# Side-chain replacements in a minibinder against a Campylobacterota protein

The target is a predicted xylanase/chitin deacetylase from Campylobacterota.

Target sequence: MFRKLLLRSSLFFALSLFGDAHIFVYHRFDDPRYPATNTSLEQLKKDFTYLKEHHYKVIPLQQLVDALKNREKIDDKWVVLTIDDGYKSFLKALPLFRKFKYPFTIFIATKPIENRYGDFLHWEDLRLIKRFGEIGLHSHAHPHLVNLSNDQIQKDTQQALQLFQKHLSMQPKSYAYPYGEYDERVKKIIKSFGFSAICNQNIGAISKTSDVYDLDRIALVGKSNIAKQLRIQHLNAQWLAPIHYPRTGILENVKIKVSPQYTTGWLYVTDYGWKRVKIKNGIVNEYLGYKLKRDRVRVIIKVKHSKINTKILVRSRDGTE

Starting minibinder: MLTKEDRALLVFFNFLDDEEMDSDDDPFIFNFIFKYGLESAEEYEEQKKSPEYKKGLAEFRAQ

Predicted structure:
């Protein structure tokens, strides 16, 4: 098989084989009631063993963020581990994180914890957890932020920050969007709180061109193959259209600027799947005319070697546009 | 929270080998994963052996 076959003329520059860093997200651990969001401890140990045996370096989220802000080289062996929602089952996984000495960031929604909902961590647990990793914010009420007014988003976030101060004597440095849902308005408001990093749930990798306020993450659930997910790469792309969820509900044009070295790509749209597209002088320019059937739509541009960039479109029911 | 779409994208990227990714078959492969709700590499590899997969792929390629 010619997986690694290189053309002679490309050897001088193709050997600059830099990949990208990766942020992974887990949710529940050893909780077979919820298989769609669960990772068994056996699978978690396999993931960590793979990372160790293949010389990946698990680093704190803030180390990756600092490198991005300082425009430093992003090491393709860097892995950041994150956990969403604040489920109590994380306590089952914590010993394995400690055994491997792997830093982590756990993003908590403060309302379930404050109200002591059954499947969630308690503040007492988080006081222990913060000794070993970062505690980030996943909103207060875990709302669909795009459906809230600016004032409601601000109040949700302010309430969560007050609970962090009350119970943990700290302020979170990082935020992850509930449901992975945001638009430009929500992003602007969350960014105004001064978080050093904001994570989404769009599948992707992290390169030096990544936005620290829009960090892609790859979910690990069930029997996910971490080795294959580590092959996902970042495509530097500028989205010229669409910018927002179309008011008409019809996605007319997709226009994206990428490196002119690419001549072919694949474009994905929710409910419509993938299609092959031509890239002319670094421009993807496609007329689709797609009627959007959902409030949340992903548009993904992919080129060879699994380089991807995602634009999420979320319909806001608050009418602010 | 992961949707059916999110899980299908994860399977599409996670369980395909290098020869299957970034190919002209990508649209068929994703649509098959999504339609049948495949959630693991074992499910995908088993379904590649099925008459439904083989017939569907042949029809897709003939377009």
């Amino acid at each position: 098989m010619f997986r690694k076959l290189l053309l002679r003329s490309s050897l001088f520059f193709a050997l600059s084989l830099f990949g990208d860093a990766h942020i992974f997200v887990y949710h529940r651990f050893d909780d077979p009631r919820y298989p769609a969001t669960n990772t068994s401890l056996e699978q978690l140990k396999k993931d960590f063993t793979y990372l160790k045996e293949h010389h990946y370096k698990v680093i704190p989220l803030q180390q990756l963020v600092d490198a991005l802000k300082n425009r430093e080289k992003i090491d393709d062996k860097w892995v950041v581990l994150t956990i969403d929602d604040g489920y109590k089952s994380f306590l089952k996984a914590l010993p394995l994180f400690r055994k491997f000495k792997y830093p982590f960031t756990i993003f908590i929604a403060t309302k379930p914890i404050e109200n002591r909902y059954g499947d969630f961590l308690h503040w007492e647990d988080l006081r222990l957890i913060k000794r070993f990793g970062e505690i980030g914010l996943h909103s207060h009420a875990h709302p669909h932020l795009v459906n809230l007014s600016n004032d409601q988003i601000q109040k949700d976030t302010q309430q969560a920050l007050q609970l962090f101060q009350k119970h943990l004597s700290m302020q979170p440095k990082s935020y992850a969007y509930p449901y992975g849902e945001y638009d430009e308005r929500v992003k602007k408001i969350i960014k105004s709180f001064g978080f050093s990093a904001i994570c989404n749930q769009n599948i992707g990798a992290i390169s030096k061109t990544s936005d620290v306020y829009d960090l892609d993450r790859i979910a690990l659930v069930g029997k996910s193959n971490i080795a294959k997910q580590l092959r996902i790469q970042h495509l530097n792309a500028q989205w010229l259209a669409p910018i927002h969820y179309p008011r008409t509900g019809i996605l007319e044009n997709v226009k994206i600027k990428v490196s002119p070295q690419y001549t072919t790509g694949w474009l994905y749209v929710t409910d419509y799947g993938w299609k092959r597209v031509k890239i002319k002088n670094g421009i993807v320019n496609e007329y689709l005319g797609y009627k959007l059937k959902r409030d949340r739509v992903r548009v993904i541009i992919k080129v060879k070697h699994s380089k991807i960039n995602t634009k999420i479109l979320v319909r806001s029911r608050d009418g602010t546009e | 929270m992961l949707t059916k779409e999110d899980r299908a994208l994860l399977v599409f990227f996670n369980f395909l080998d290098d020869e299957e990714m970034d190919s002209d078959d990508d649209p068929f492969i994703f649509n098959f994963i999504f339609k049948y709700g495949l959630e693991s590499a074992e499910e995908y590899e088993e379904q590649k052996k099925s008459p439904e997969y083989k017939k569907g792929l042949a029809e897709f390629r003939a377009q």

Every structure and outcome here is computed by a model, and none is measured in the lab.

## L9F and L16Q

What happens with a ring at binder position 9 and an amide at 16?

Prediction: L9F with L16Q is expected to reduce affinity sharply. In helix 1, F9 keeps leucine's contacts with target Y268 and I300 and adds I203 and W274. Loop residue Q16 gains a backbone hydrogen bond to target K228. However, binder F13 loses target W274, and binder D6 loses its salt bridge to target R296, so the larger ring may displace its neighbors. The starting design remains the current lead.

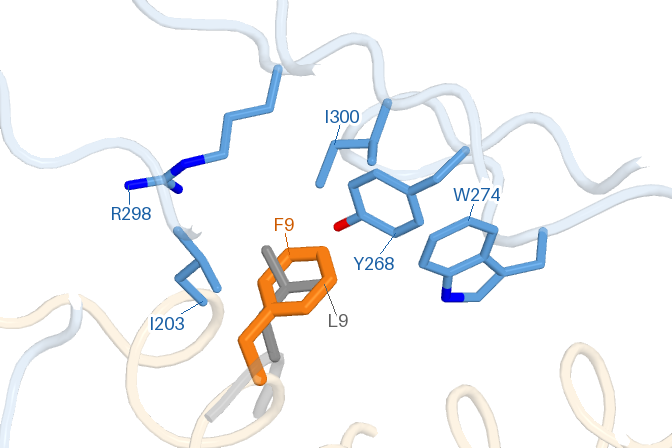
L9F among target I203, Y268, W274 and I300, with the old side chain gray, the new one orange and target residues blue. The close-ups each come from a single predicted structure, whose polar contacts are dashed; the text counts only contacts that most of the models share.

## F13M, D24E and F30I

How does the binder fare with two fewer rings and a longer acid?

Prediction: Together, F13M, D24E and F30I are expected to reduce affinity greatly. In the current lead, F13 and F30 bring two helices against target W274, while D24 pairs with target R276. The variant cannot be placed reliably, so lost aromatic packing is only a plausible explanation.

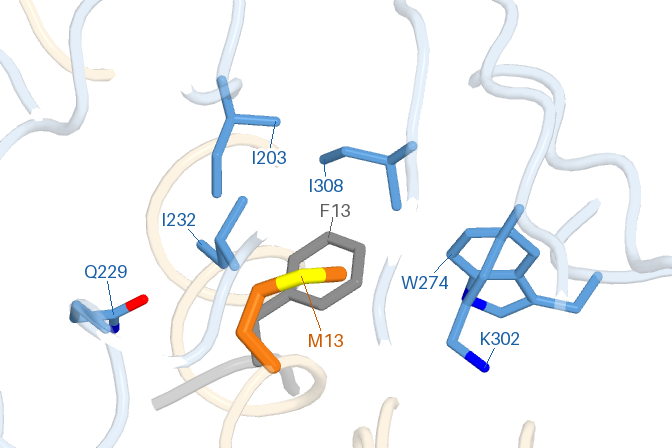
F13M with target I203, I232, W274 and I308.

## N14A and D26L

What if two polar helix residues become nonpolar?

Prediction: N14A with D26L is expected to enhance affinity. N14 only grazes the target, whereas A14 rests against its Q229. In helix 2, L26 trades a salt bridge with target K302 for packing on target W266, and binder M21 now engages K302. Leucine may suit the broad tryptophan ring, though either replacement could be responsible. This becomes the current lead.

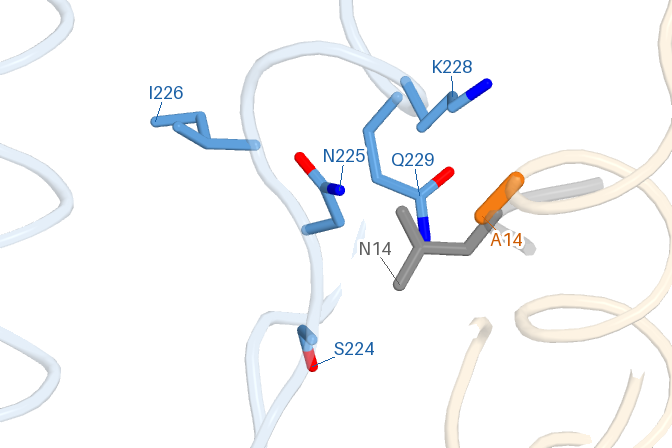
N14A beside target N225, K228 and Q229.

## A14N, M21D and L26D

What comes of reversing both replacements and adding an acid to the loop?

Prediction: A14N, M21D and L26D are expected to reduce affinity substantially. M21 lies against target K302 and H305, but D21 hardly reaches the target. D26 leaves target W266 to pair with K302, and binder D22 loses its own bridge to that lysine. The acids may be competing for one partner. N14's hydrogen bond to target Q229 evidently does not compensate.

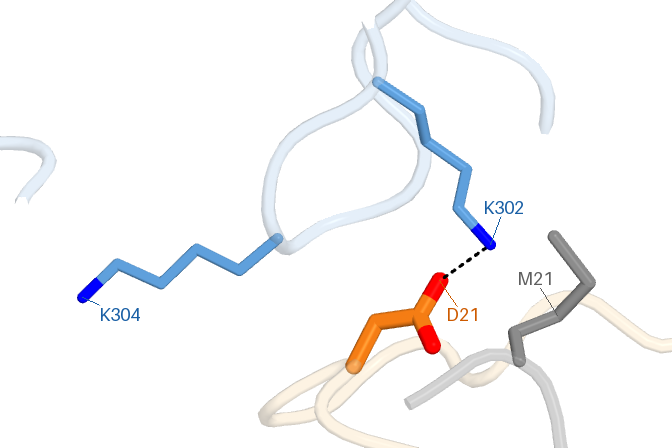
M21D near target K302 and K304, with the old binder laid onto the new pose.

## E5G and L10Y

How does helix 1 respond to losing one side chain and enlarging another?

Prediction: E5G plus L10Y is expected to reduce affinity by a wide margin. Glycine gives up E5's hydrogen bonds to target Y268 and T270 and may loosen the helix. Y10 retains leucine's contacts with target I203 and A219 and adds hydrogen bonds to the target backbone, apparently without making up the loss.

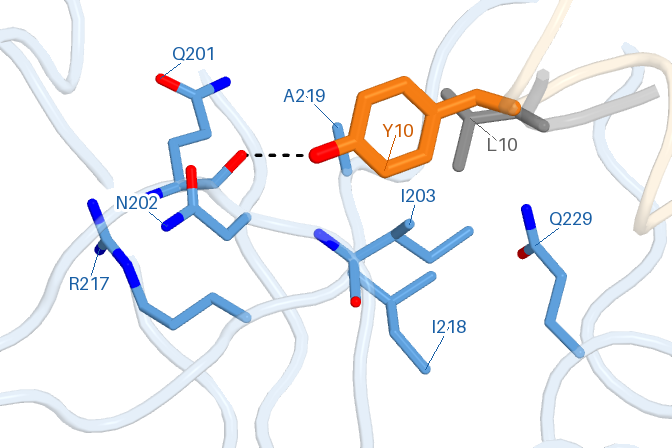
L10Y with target Q201, I203, I218 and A219.

## M21D and L26M

What does aspartate at binder position 21 do alongside methionine at 26?

Prediction: This pairing, M21D with L26M, is expected to enhance affinity. D21 keeps the backbone hydrogen bond to target K302, adds a salt bridge to it, and bonds to the backbone of target H305 and S306. M26 extends its packing from target W266 to W274 and K302, while binder D22 switches to target R276.

The earlier M21D variant has N14 and D26, which suggests that D21 depends on its surroundings, perhaps on having no rival acid at 26. Both replacements join the current lead.

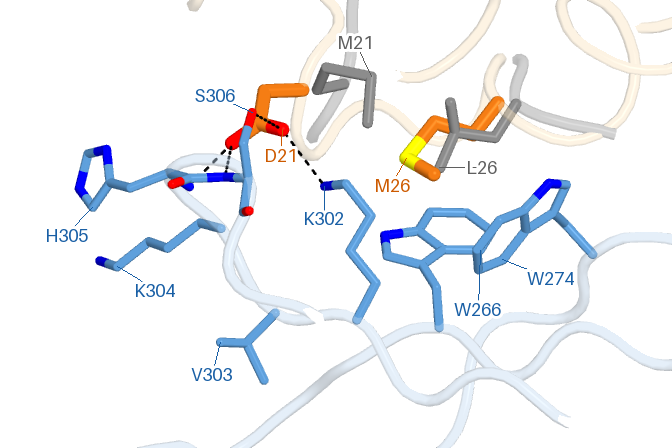
M21D and L26M with target W266, W274, K302, H305 and S306.

## E5Q and L10F

Does a neutral amide at binder position 5 suit a ring at 10?

Prediction: E5Q with L10F is expected to reduce affinity. Q5 still hydrogen-bonds to target Y268 but exchanges T270 for D271. F10 touches target I203 and A219, as leucine does, while binder F13 loses target I300. Either the altered bonding or the added bulk could unsettle helix 1.

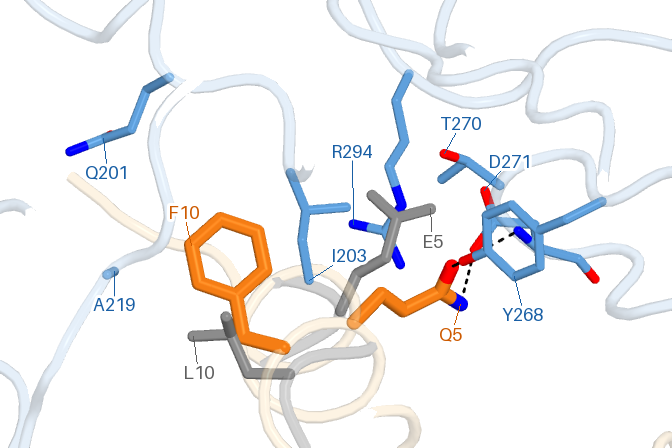
E5Q and L10F with target I203, A219, Y268, T270 and D271.

## A14W and L16S

What if binder position 14 grows while 16 shrinks?

Prediction: The combination of A14W and L16S is expected to reduce affinity. A14 touches target K228 in the current lead, and W14 also reaches target S224 and Q229. S16 preserves the backbone hydrogen bond to target R231. Binder F13 loses target I300, but otherwise the contacts offer little explanation.

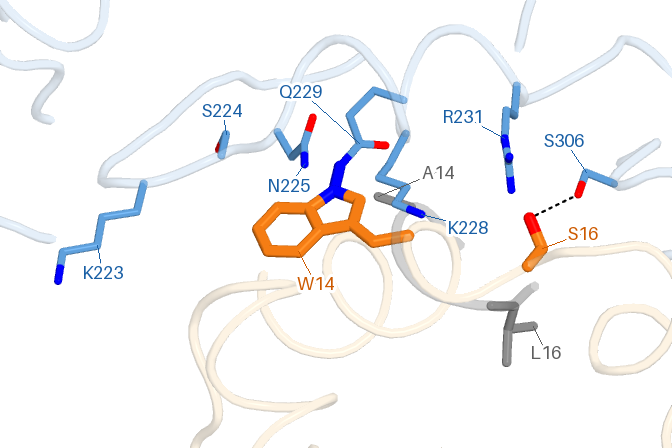
A14W and L16S beside target S224, K228, Q229 and R231.

## E5K and L10F

What happens when the ring at binder position 10 accompanies a charge reversal?

Prediction: E5K with L10F is expected to reduce affinity severely. K5 loses the hydrogen bonds to target Y268 and T270, while F10 still meets target I203 and A219. This variant differs from E5Q with L10F only at position 5, so lysine appears less suitable than glutamine, perhaps because it sits near target R294 with no bonding partner.

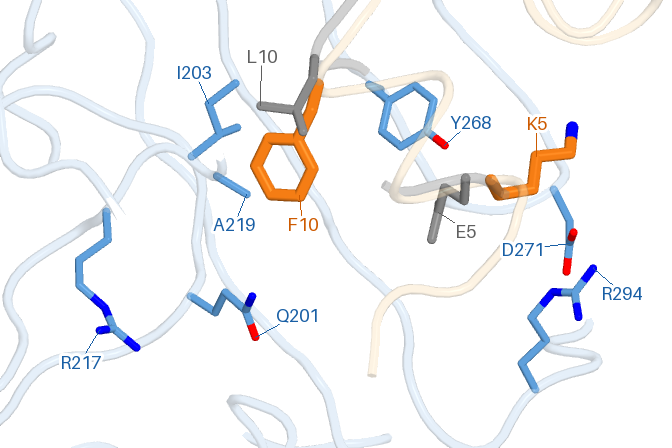
E5K and L10F with target I203, A219, Y268 and R294.

## F13M and E39L

How do methionine in helix 1 and leucine in a later loop compare with the current lead?

Prediction: F13M and E39L are expected to reduce affinity. M13 keeps target I232, W274, I300 and I308 but loses I203 and K302. Binder position 39 has no lasting target contact either way. The missing ring is the likelier cause, although an effect of E39L on the fold is possible.

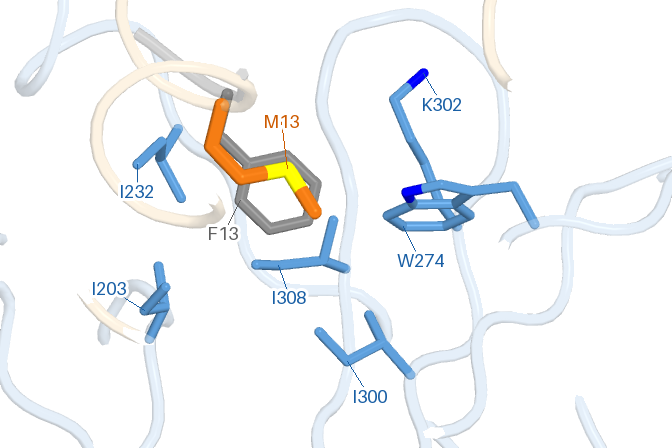
F13M among target I203, I232, W274, I300, K302 and I308.

## F15A, L16K and M26L

What follows from trimming a ring, adding a positive charge and restoring a leucine?

Prediction: F15A, L16K and M26L are expected to enhance affinity. Neither F15 nor A15 steadily touches the target. K16 keeps the backbone bond to target R231 but sits near the like charge of target K302. L26 retains target W266 while giving up methionine's other contacts. These contacts do not explain the gain. All three replacements enter the current lead.

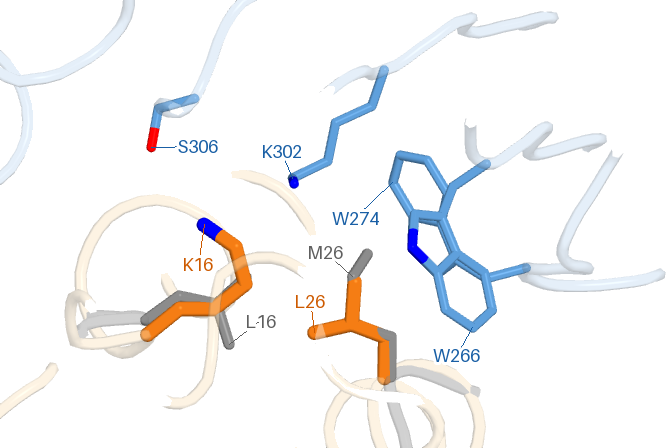
M26L and L16K with target W266, W274, K302 and S306.

## L10K, D22E and D24N

What is the effect of rearranging charges in helix 1 and the following loop?

Prediction: As a set, L10K, D22E and D24N are expected to reduce affinity. K10 hydrogen-bonds to target S224 but abandons the nonpolar I203 and A219. The longer E22 loses its bonds to target W266 and R276, and N24 replaces a salt bridge to R276 with a hydrogen bond. Each loss could contribute.

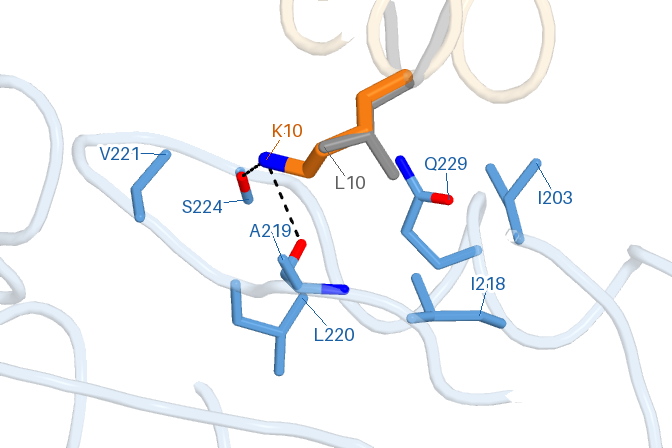
L10K with target I203, A219, S224 and Q229.

## A14E, K16L and S23D

Does a more negative binder behave differently?

Prediction: With A14E, K16L and S23D, affinity is expected to stay about the same. E14 reaches beyond alanine's contacts to hydrogen-bond with target N225 and Q229, while binder E42 loses its bond to N225, possibly an even trade. L16 keeps the backbone bond to target R231, and binder position 23 still only brushes the surface. The current lead stays.

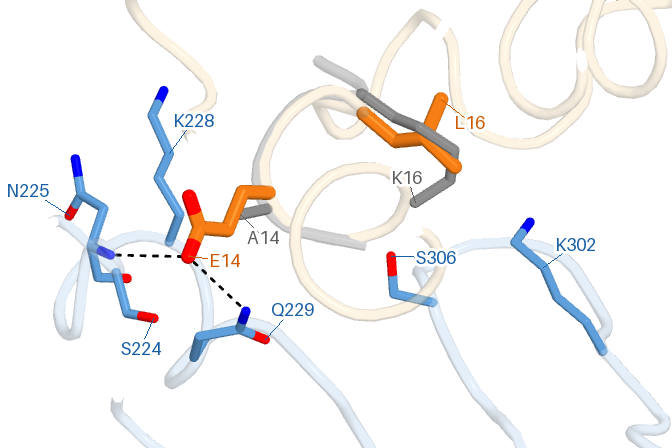
A14E and K16L with target N225, K228, Q229 and K302.

## F12W and D21N

What about a larger ring in helix 1 and a neutral residue in the loop?

Prediction: F12W with D21N is expected to reduce affinity markedly. The binder shifts, and neither new residue holds a stable contact. F12's packing on target W274 disappears, as does D21's network with target K302, H305 and S306. Added bulk, lost charge or both may drive the movement.

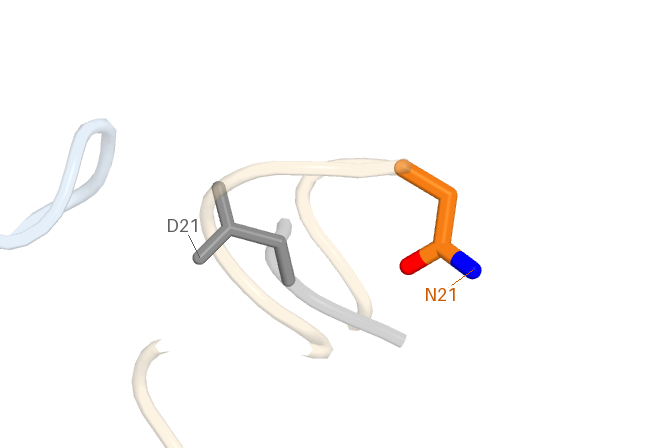
D21N with the old binder laid onto the new pose and no target residue within drawing range.

## L10F and F13Y

How does helix 1 take an extra ring and a hydroxyl group?

Prediction: L10F with F13Y is expected to reduce affinity strongly. In the current lead, L10 and F13 share target I203. The variant has no dependable modelled position, so its contacts are unknown. Other L10F variants can still be placed, which suggests that the tyrosine hydroxyl fits poorly in this nonpolar patch, at least beside F10.

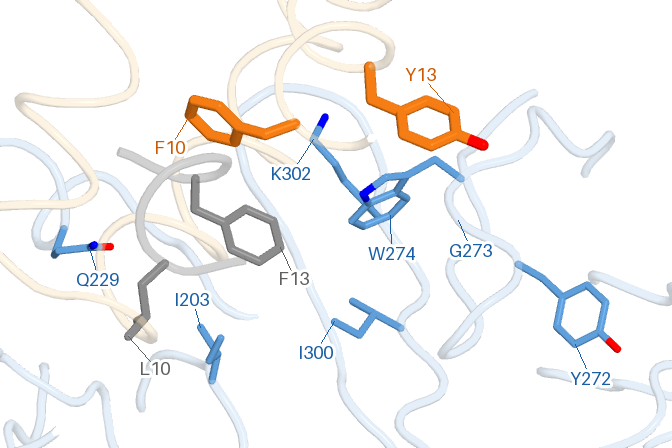
F13Y and L10F laid onto the earlier design's pose, with target I203, W274 and I300.

## The design with N14A, F15A, L16K, M21D and D26L

The variant that adds F15A, L16K and M26L ranks best overall. Relative to the start, its five replacements are expected to enhance affinity greatly, and its interface is modelled with confidence.

Final minibinder: MLTKEDRALLVFFAAKDDEEDDSDDLPFIFNFIFKYGLESAEEYEEQKKSPEYKKGLAEFRAQ

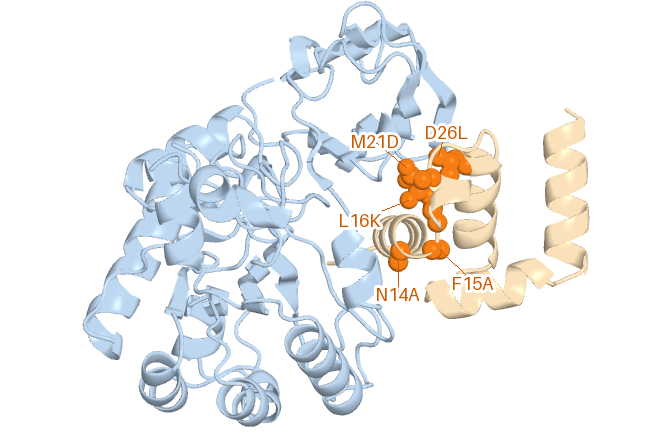
The final complex, with the target pale blue, the binder pale orange and side chains that differ from the start as orange spheres.

## What this target wants from a binder

The predictions favor a nonpolar face on helix 1: L9 against target Y268 and I300, L10 against target I203 and A219, F12 against target W274, and F13 among target I203, I232, W274, I300 and I308. From helix 2, binder L26, P27 and F30 cover the target's aromatic W266, W274 and Y268.

Around this core, they favor well-placed acids. Binder E5 bonds to target Y268 and T270, and binder D6 pairs with target R296 and R298. In the binder's loop, D21 engages target K302, while D22 and D24 engage target R276. D21 is favored in the company of A14 and a nonpolar residue at 26.

The predictions disfavor variants with larger rings at binder positions 9 or 12, rings or lysine at 10, tryptophan at 14, or replacements of E5 or F13. Since these changes come in combinations, individual blame remains uncertain. Extra contacts at one residue do not guarantee higher predicted affinity, so check what its neighbors lose.